The target is a Mop domain-containing protein, possibly just one domain of it. The site spans strand residues, a short helix and the loop that follows it, and the binder is an antibody Fv.

Target sequence: MTIKAINVRNQFKGTIKEIVIGDVLSEIDVQTAAGVVTSVITTRSVRELELQVGSEVIAFVKSTEVSIAKL

Starting design: VH: QVQLKQSGPGLVQPGGSLSITCTVSGFSLTDHQVHWVRQSPGKGLEWLGVIYSAGDTYYNTPFTSRLSINKDNSKSQVFFKMNSLQSNDTAIYYCARGDNSGNVLFKYWGQGTLVTVSA VL: DIQMTQSPVILSVSPGERVSFSCRASQSISWYLHWYQQRTNGSPRLLIKYADTSVSGIPSRFSGSGSGTDFTLSINSVESEDIADYYCQQSKSMPLTFGAGTKLELK

A model of the two together, with the target as the first chain:
């Protein structure tokens, strides 16, 4: 699978530190420079993309899904 | 053609340091992580650590205080250094690379470096 | 850490026989199990990935099965070139861990 371009503004390069495999959905924790970013994707996708601990990935999040809290 | 070539065998005195250079070809260290695995008669195959494409490292717990993995991307070289060797550190040391999918299953291996720690 | 237990330690078979290698994980590793062959004086050679997926260049007589904690590598008709040590390795979690190996020898 080849991606030529993507219009998602928030992109975090990182390394998968943990995968929790469920029957239909799996939880992926990606260690990034900004901290741990967590994604929930189908277990089929985990297997098809051959994701595992140590995979170097890019986590994407649309700007509409980013929340801000003032400290 | 993916290749990993290791520096030659070493003899280390107890308490001494081990340095192995893994020179890679057929791929870029900016695109692939490199792992280190050793094999000894007492403990068999033992994973030691990894250097990721971005340059960060992760070491197996028993080795965190004495293992250092570094690289030079422009020279296509990965440097393995381990301190405070004892006789039970006698082993064949390998650098290894995963499959093209970037996985931690080792399709490509160096030839191995026999390291002997004299009594 | 996830412990990988291989059995038996040694398998002695005649050429042409079917042989199976057992590997058990101390906790579920889903499908994150890989098999390697190592001939005398050689580096490990990846045979099967993700429990049951073939690797390019590996003879079709090699197959893998299992998931969770119990895994099997099979050779459906052993050839003399298959004399080697066989290892399983999990990649579910760090540290990556290997089994102690099973030696295949011919009678």
């Amino acid at each position: 699978m080849t991606i030529k371009a993507i219009n998602v503004r928030n992109q975090f390069k990182g390394t998968i530190k943990e995968i929790v495999i469920g029957d239909v959905l799996s939880e992926i924790d990606v260690q990034t420079a900004a901290g741990v970013v967590t994604s929930v994707i189908t277990t089929r996708s985990v297997r098809e993309l051959e994701l595992q601990v140590g995979s170097e990935v890019i986590a994407f999040v649309k700007s509409t899904e980013v929340s801000i809290a003032k400290l | 053609q993916v290749q990993l070539k290791q520096s030659g065998p070493g003899l280390v005195q107890p308490g001494g340091s081990l340095s192995i250079t893994c020179t890679v070809s057929g791929f870029s260290l900016t695109d692939h992580q490199v792992h280190w695995v050793r094999q000894s008669p007492g403990k068999g195959l033992e994973w030691l650590g990894v250097i990721y494409s971005a340059g960060d490292t992760y070491y197996n717990t028993p080795f965190t205080s004495r293992l250092s993995i570094n690289k030079d991307n422009s020279k296509s070289q990965v440097f393995f250094k381990m301190n405070s060797l004892q006789s039970n550190d006698t082993a064949i040391y390998y650098c290894a690379r995963g499959d093209n999918s970037g996985n931690v299953l080792f399709k490509y291996w160096g030839q191995g470096t026999l390291v002997t720690v004299s009594a | 850490d996830i412990q990988m237990t291989q059995s038996p330690v040694i398998l002695s078979v005649s050429p042409g026989e079917r042989v199976s290698f057992s590997c058990r994980a101390s906790q579920s590793i889903s499908w994150y199990l890989h098999w390697y062959q190592q001939r005398t004086n050689g580096s490990p050679r990846l045979l099967i990935k993700y429990a049951d997926t073939s690797v390019s260049g590996i003879p079709s007589r090699f197959s893998g099965s299992g998931s969770g904690t119990d895994f099997t590598l099979s050779i459906n008709s052993v050839e003399s070139e298959d004399i080697a040590d066989y290892y399983c390795q999990q990649s579910k979690s760090m540290p990556l861990t290997f089994g102690a190996g099973t030696k295949l020898e011919l009678k």

Numbering is sequential along each chain. All structures and binding changes here come from computer prediction, with nothing tested in the lab. Each variant is made from the best design so far and compared with it.

Does predicted binding get worse or better with heavy S53D + heavy A54D + light S30N + light Y50D? Much worse, most likely, and no reliable pose emerges. Heavy S53 normally hydrogen-bonds to target E56, while light Y50 rests on target E50 and hydrogen-bonds to Q52. Aspartates near these glutamates plausibly bring repulsion.

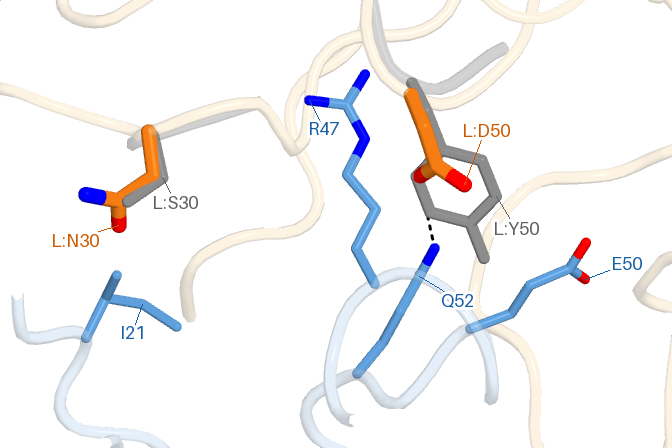
Light Y50D and S30N near target I21, R47, E50 and Q52, with old side chains gray, new ones orange and target residues blue. The close-ups each come from a single predicted structure, whose polar contacts are dashed; the text follows the consensus of the predictions, so the two can differ.

Would heavy G102Y + light Y50L change predicted binding? No, essentially not. Heavy Y102 lies against target E50 and S55, which glycine's position hardly engaged. Light L50 still leans on target E50 but cannot hydrogen-bond to Q52, so gains and losses may cancel.

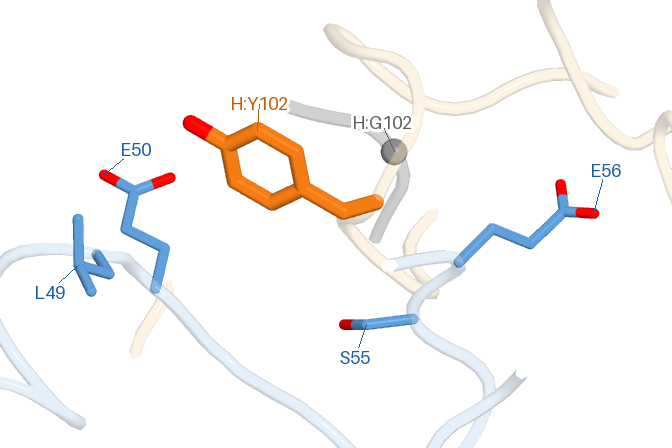
Heavy G102Y beside target L49, E50, S55 and E56.

After heavy Y52S + light K92L, how well is the binder predicted to bind? Probably less well than before. Serine gives up the tyrosine's broad contact with target T15, G54 and E56, and leucine loses the lysine's hydrogen bond to the target I19 backbone. Either loss could matter.

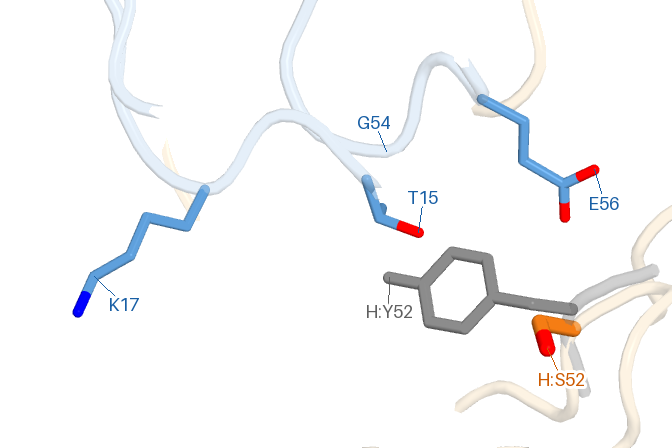
Heavy Y52S beside target T15, K17, G54 and E56.

Is binding expected to worsen or improve with light Y50V + light S93A? It most likely worsens sharply, and the model cannot place the binder confidently. Light S93 only grazes target V53, so suspicion falls on the short valine replacing a ring that reaches target E50 and Q52.

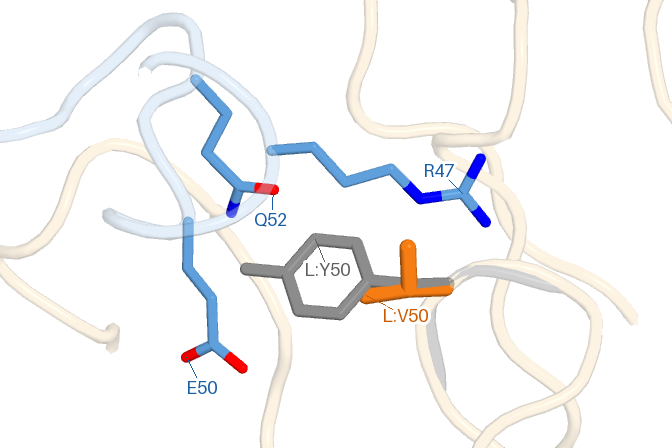
Light Y50V laid onto the earlier pose, near target R47, E50 and Q52.

Would light Y50R + light D52Y alter the predicted affinity? No, hardly at all. Light R50 forms a salt bridge with target E50 but sits near the equally positive R47. Light Y52 trades a salt bridge with target R47 for packing and a hydrogen bond. The exchange seems even.

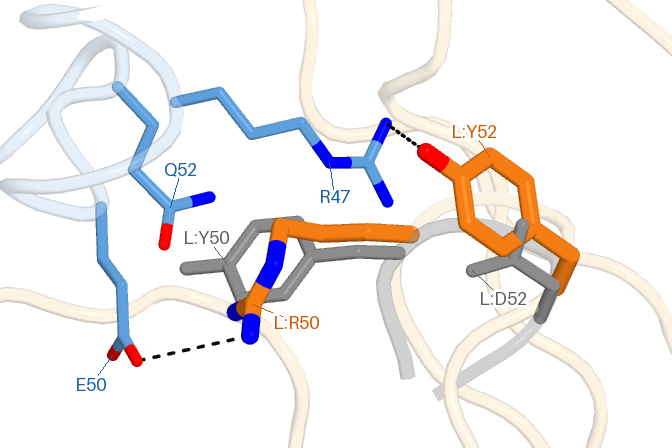
Light Y50R and D52Y beside target R47, E50 and Q52.

How does predicted binding fare after heavy S53N + heavy S101A + light K49E + light Y50S? Probably far less well, with no trustworthy pose. Light E49 puts negative charge near target E50 just as the ring covering that glutamate disappears, and heavy S53's hydrogen bonding to target E56 may be disturbed too.

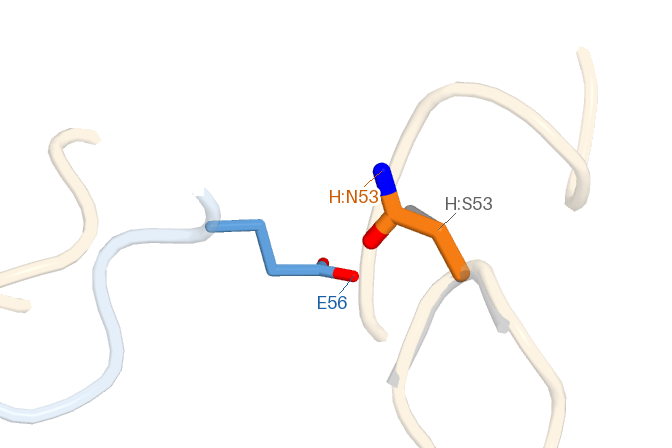
Heavy S53N laid onto the earlier pose, beside target E56.

Does heavy G102R make predicted binding worse or better? Better, most likely, and it carries forward. Glycine only brushes the target, whereas arginine reaches the target L49 backbone with a hydrogen bond, and its own backbone bonds to S55. Heavy N100 and light Y50 also gain hydrogen bonds to target E50, suggesting a better-seated CDR-H3 loop.

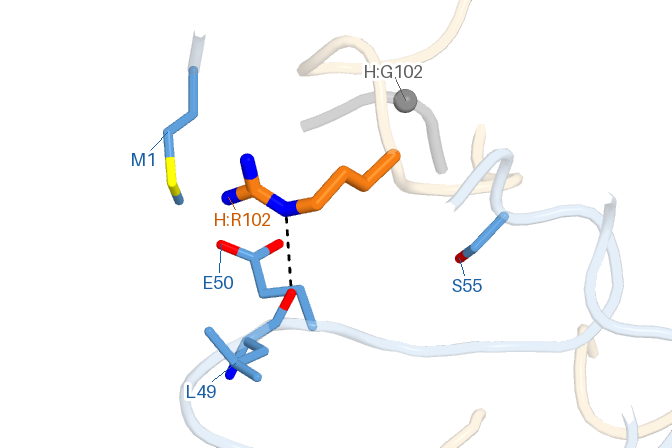
Heavy G102R beside target M1, L49, E50 and S55.

Would heavy S53F + heavy L105S + light S91Q + light S93F bind any differently? Yes, far more weakly in the prediction. Heavy F53 lacks the hydroxyl that bonded to target E56. Light Q91 still bonds to target Q52 and now presses against it, but heavy V104 loses its packing on target Q52 and G54. Larger side chains may be displacing their neighbors.

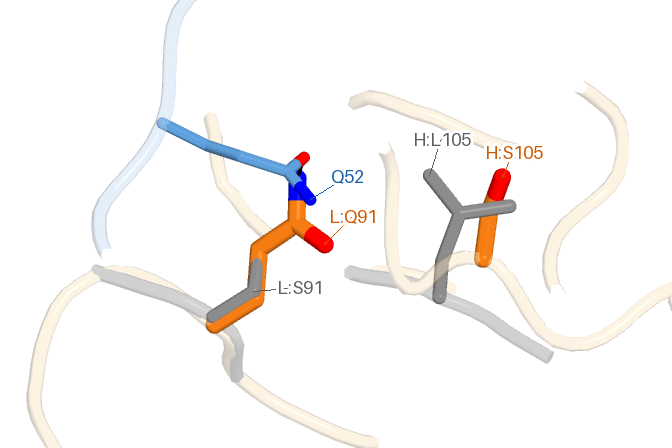
Light S91Q and heavy L105S around target Q52.

After light S93R, how strong is the expected binding? Probably about the same as before. Serine skims target V53, while arginine finds a salt bridge with target E18. An ion pair at the rim may add little because water competes for both charges.

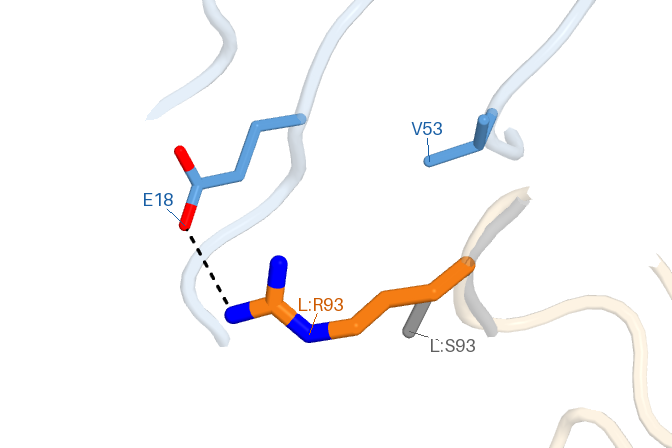
Light S93R near target E18 and V53.

Is predicted binding worse or better with heavy Y58D + light M94F? Better, most likely, and both mutations stay. Heavy D58 turns a glancing contact with target K17 into a salt bridge. Light F94 extends methionine's packing on target V53 to G54, whose lack of a side chain lets a ring lie close. Their separate contributions are unknown.

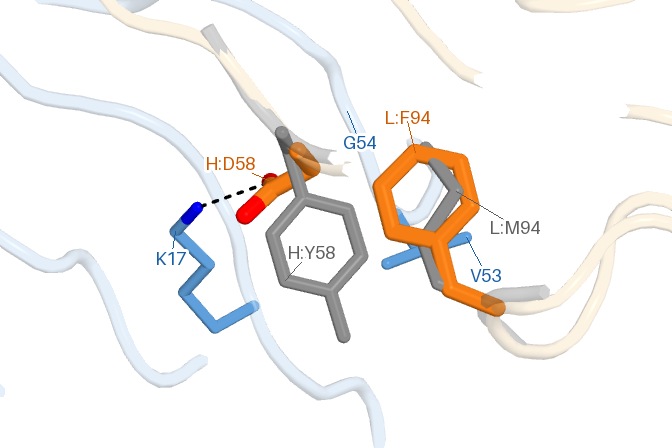
Light M94F and heavy Y58D beside target K17, V53 and G54.

Would heavy R102A + heavy N103D + light D52W + light K92V shift predicted binding? Yes, it weakens. Hydrogen bonds to target L49, S55 and I19 go, as does heavy N103's bond to target E50. Tryptophan rests on target R47 without aspartate's salt bridge. New bonds from heavy S101 and light T53 apparently fail to compensate.

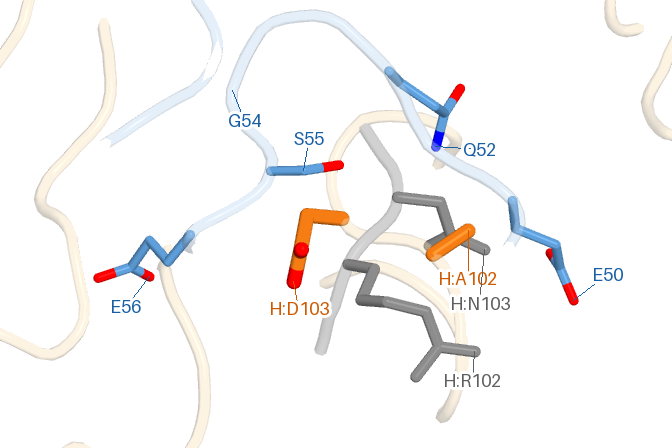
Heavy R102A and N103D, with the old binder laid onto the new pose, near target E50, Q52, G54, S55 and E56.

How well should the binder bind after light F94S? Probably far less well, as no confident pose is predicted. This lone mutation strips the ring from target V53 and G54, suggesting that the patch needs a sizable nonpolar cover.

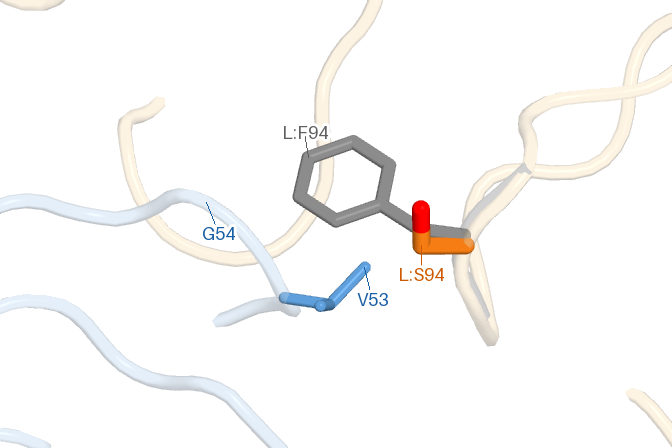
Light F94S laid onto the earlier pose, beside target V53 and G54.

Does computed binding fall or rise with heavy S53E + heavy D56S + light S30Y + light Y50S? It most likely falls steeply. Heavy E53 replaces hydrogen bonding to target E56 with a like-charge encounter, and light S50 loses hold of target E50 and Q52. Light Y30's new packing on target I21 does not rescue the variant.

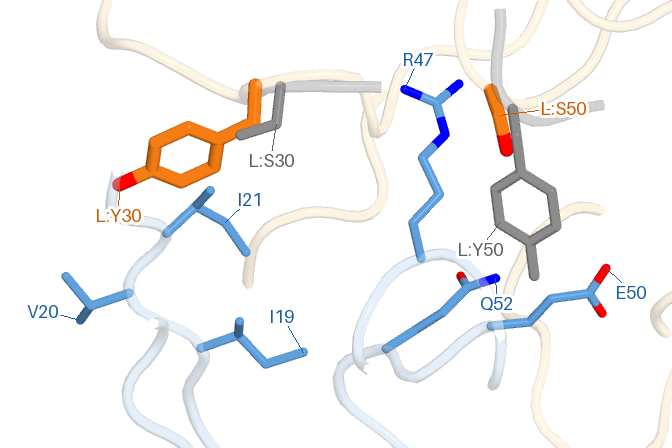
Light Y50S and S30Y near target I19, V20, I21, R47, E50 and Q52.

Would heavy N103I make a difference to predicted binding? No, essentially none. The asparagine's hydrogen bond to target E50 disappears, along with others from neighboring loop residues, while light W31 gains contact with target V46. The contacts do not explain why the losses cost so little.

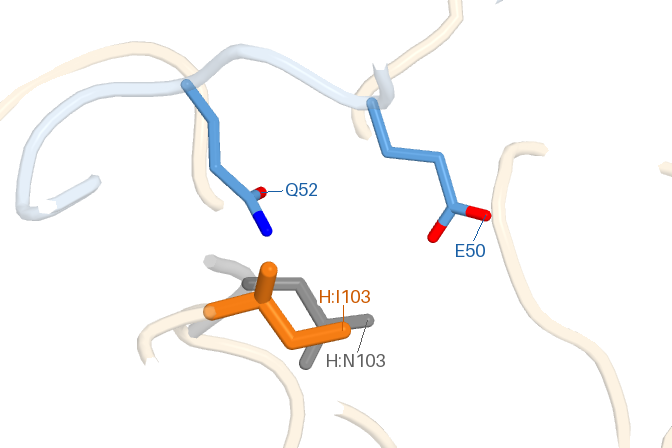
Heavy N103I beside target E50 and Q52.

After heavy D99F + heavy N103I + light Y50W + light V55I, how good is predicted binding? Probably better than before, and all four carry forward. Light W50 covers target E50 and Q52 while still hydrogen-bonding to E50, against which heavy I103 now packs. Heavy F99 and light I55 make no lasting target contact, but losing D99 removes a negative charge near target E50. Heavy S101 also pairs backbones with target E56. Since N103I alone changed little, the other mutations or their combination probably account for the gain.

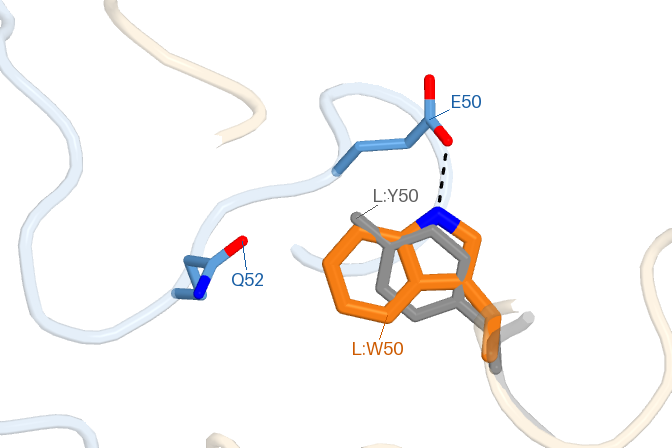
Light Y50W beside target E50 and Q52.

Is binding predicted to get worse or better with heavy S53H + heavy S101R + heavy R102G + heavy I103R? Worse, most likely. H53 keeps hydrogen bonding to target E56, and R103 gains a salt bridge with target E50. However, R101 loses the backbone pairing with target E56, and G102 gives up arginine's grip on target L49, L51 and S55, which plausibly outweighs the gain.

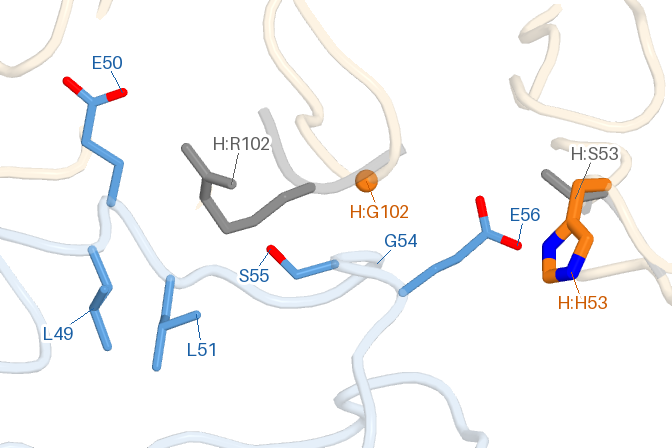
Heavy R102G and S53H near target L49, E50, L51, G54, S55 and E56.

Would heavy A54Y + heavy D58R + heavy L105Y + light W50F bind differently in the model? Yes, far more weakly, without a dependable pose. Heavy R58 would face target K17 with a like charge, and light F50 cannot donate tryptophan's hydrogen bond to target E50. The tyrosines may also crowd the interface.

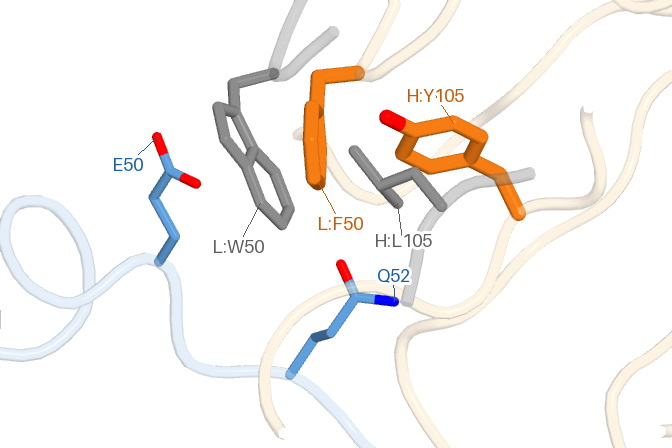
Light W50F and heavy L105Y near target E50 and Q52.

After light S30Y + light S91Y, how well is the binder expected to bind? Probably far less well than before. Light Y30 packs on target I21, as the serine by now does, and light Y91 turns a faint contact with target Q52 into packing. These contacts do not explain the drop, though the rings may be too bulky.

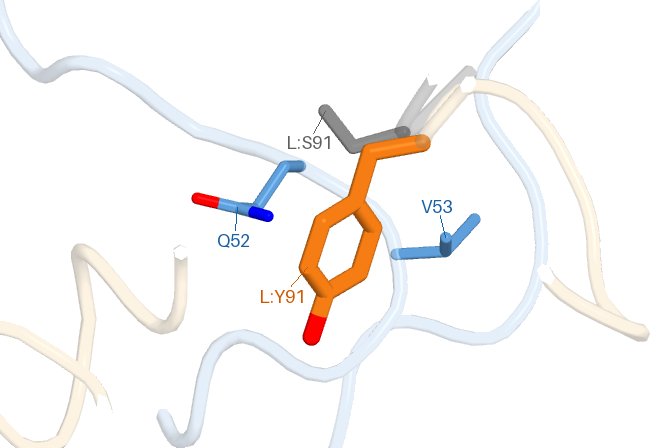
Light S91Y beside target Q52 and V53.

The best design overall, predicted to bind far better than the start and with a confident interface, carries heavy Y58D + D99F + G102R + N103I and light Y50W + V55I + M94F.

Final design: VH: QVQLKQSGPGLVQPGGSLSITCTVSGFSLTDHQVHWVRQSPGKGLEWLGVIYSAGDTDYNTPFTSRLSINKDNSKSQVFFKMNSLQSNDTAIYYCARGFNSRIVLFKYWGQGTLVTVSA VL: DIQMTQSPVILSVSPGERVSFSCRASQSISWYLHWYQQRTNGSPRLLIKWADTSISGIPSRFSGSGSGTDFTLSINSVESEDIADYYCQQSKSFPLTFGAGTKLELK

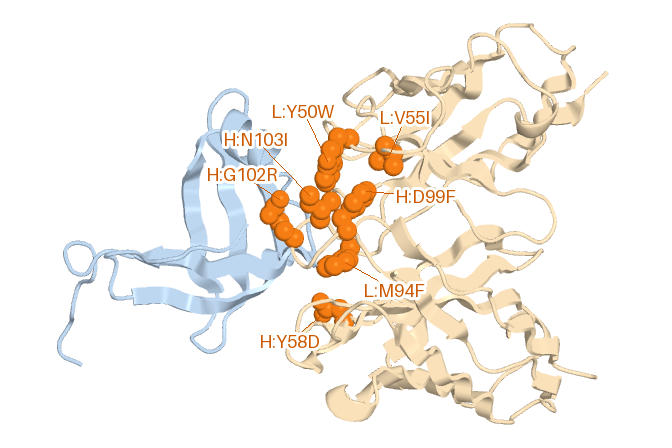
The final complex, with the target pale blue, the binder pale orange and side chains that differ from the start as orange spheres.

The predictions favor a binder that wraps the target's loop from E50 to V53 and holds the strand beyond it. The clearest single-mutation evidence supports arginine at heavy 102, reaching the target L49 backbone, and a large nonpolar side chain at light 94, covering target V53 and G54. At light 50, tryptophan suits target E50 and Q52 by combining a broad ring with a hydrogen-bond donor. Aspartates at heavy 58 and light 52 complement target K17 and R47, while light K49 pairs with target E50.

The modelled interface also retains heavy Q33, Y52 and S53 around target G54 and E56, light W31 and Y32 over target I21, and light K92 bonding to the target I19 backbone. Though the evidence comes largely from combined mutations, the predictions argue against negative charge near target E50 or E56, short side chains at light 50, replacing heavy S53, and enlarging the serines at light 30 and 91.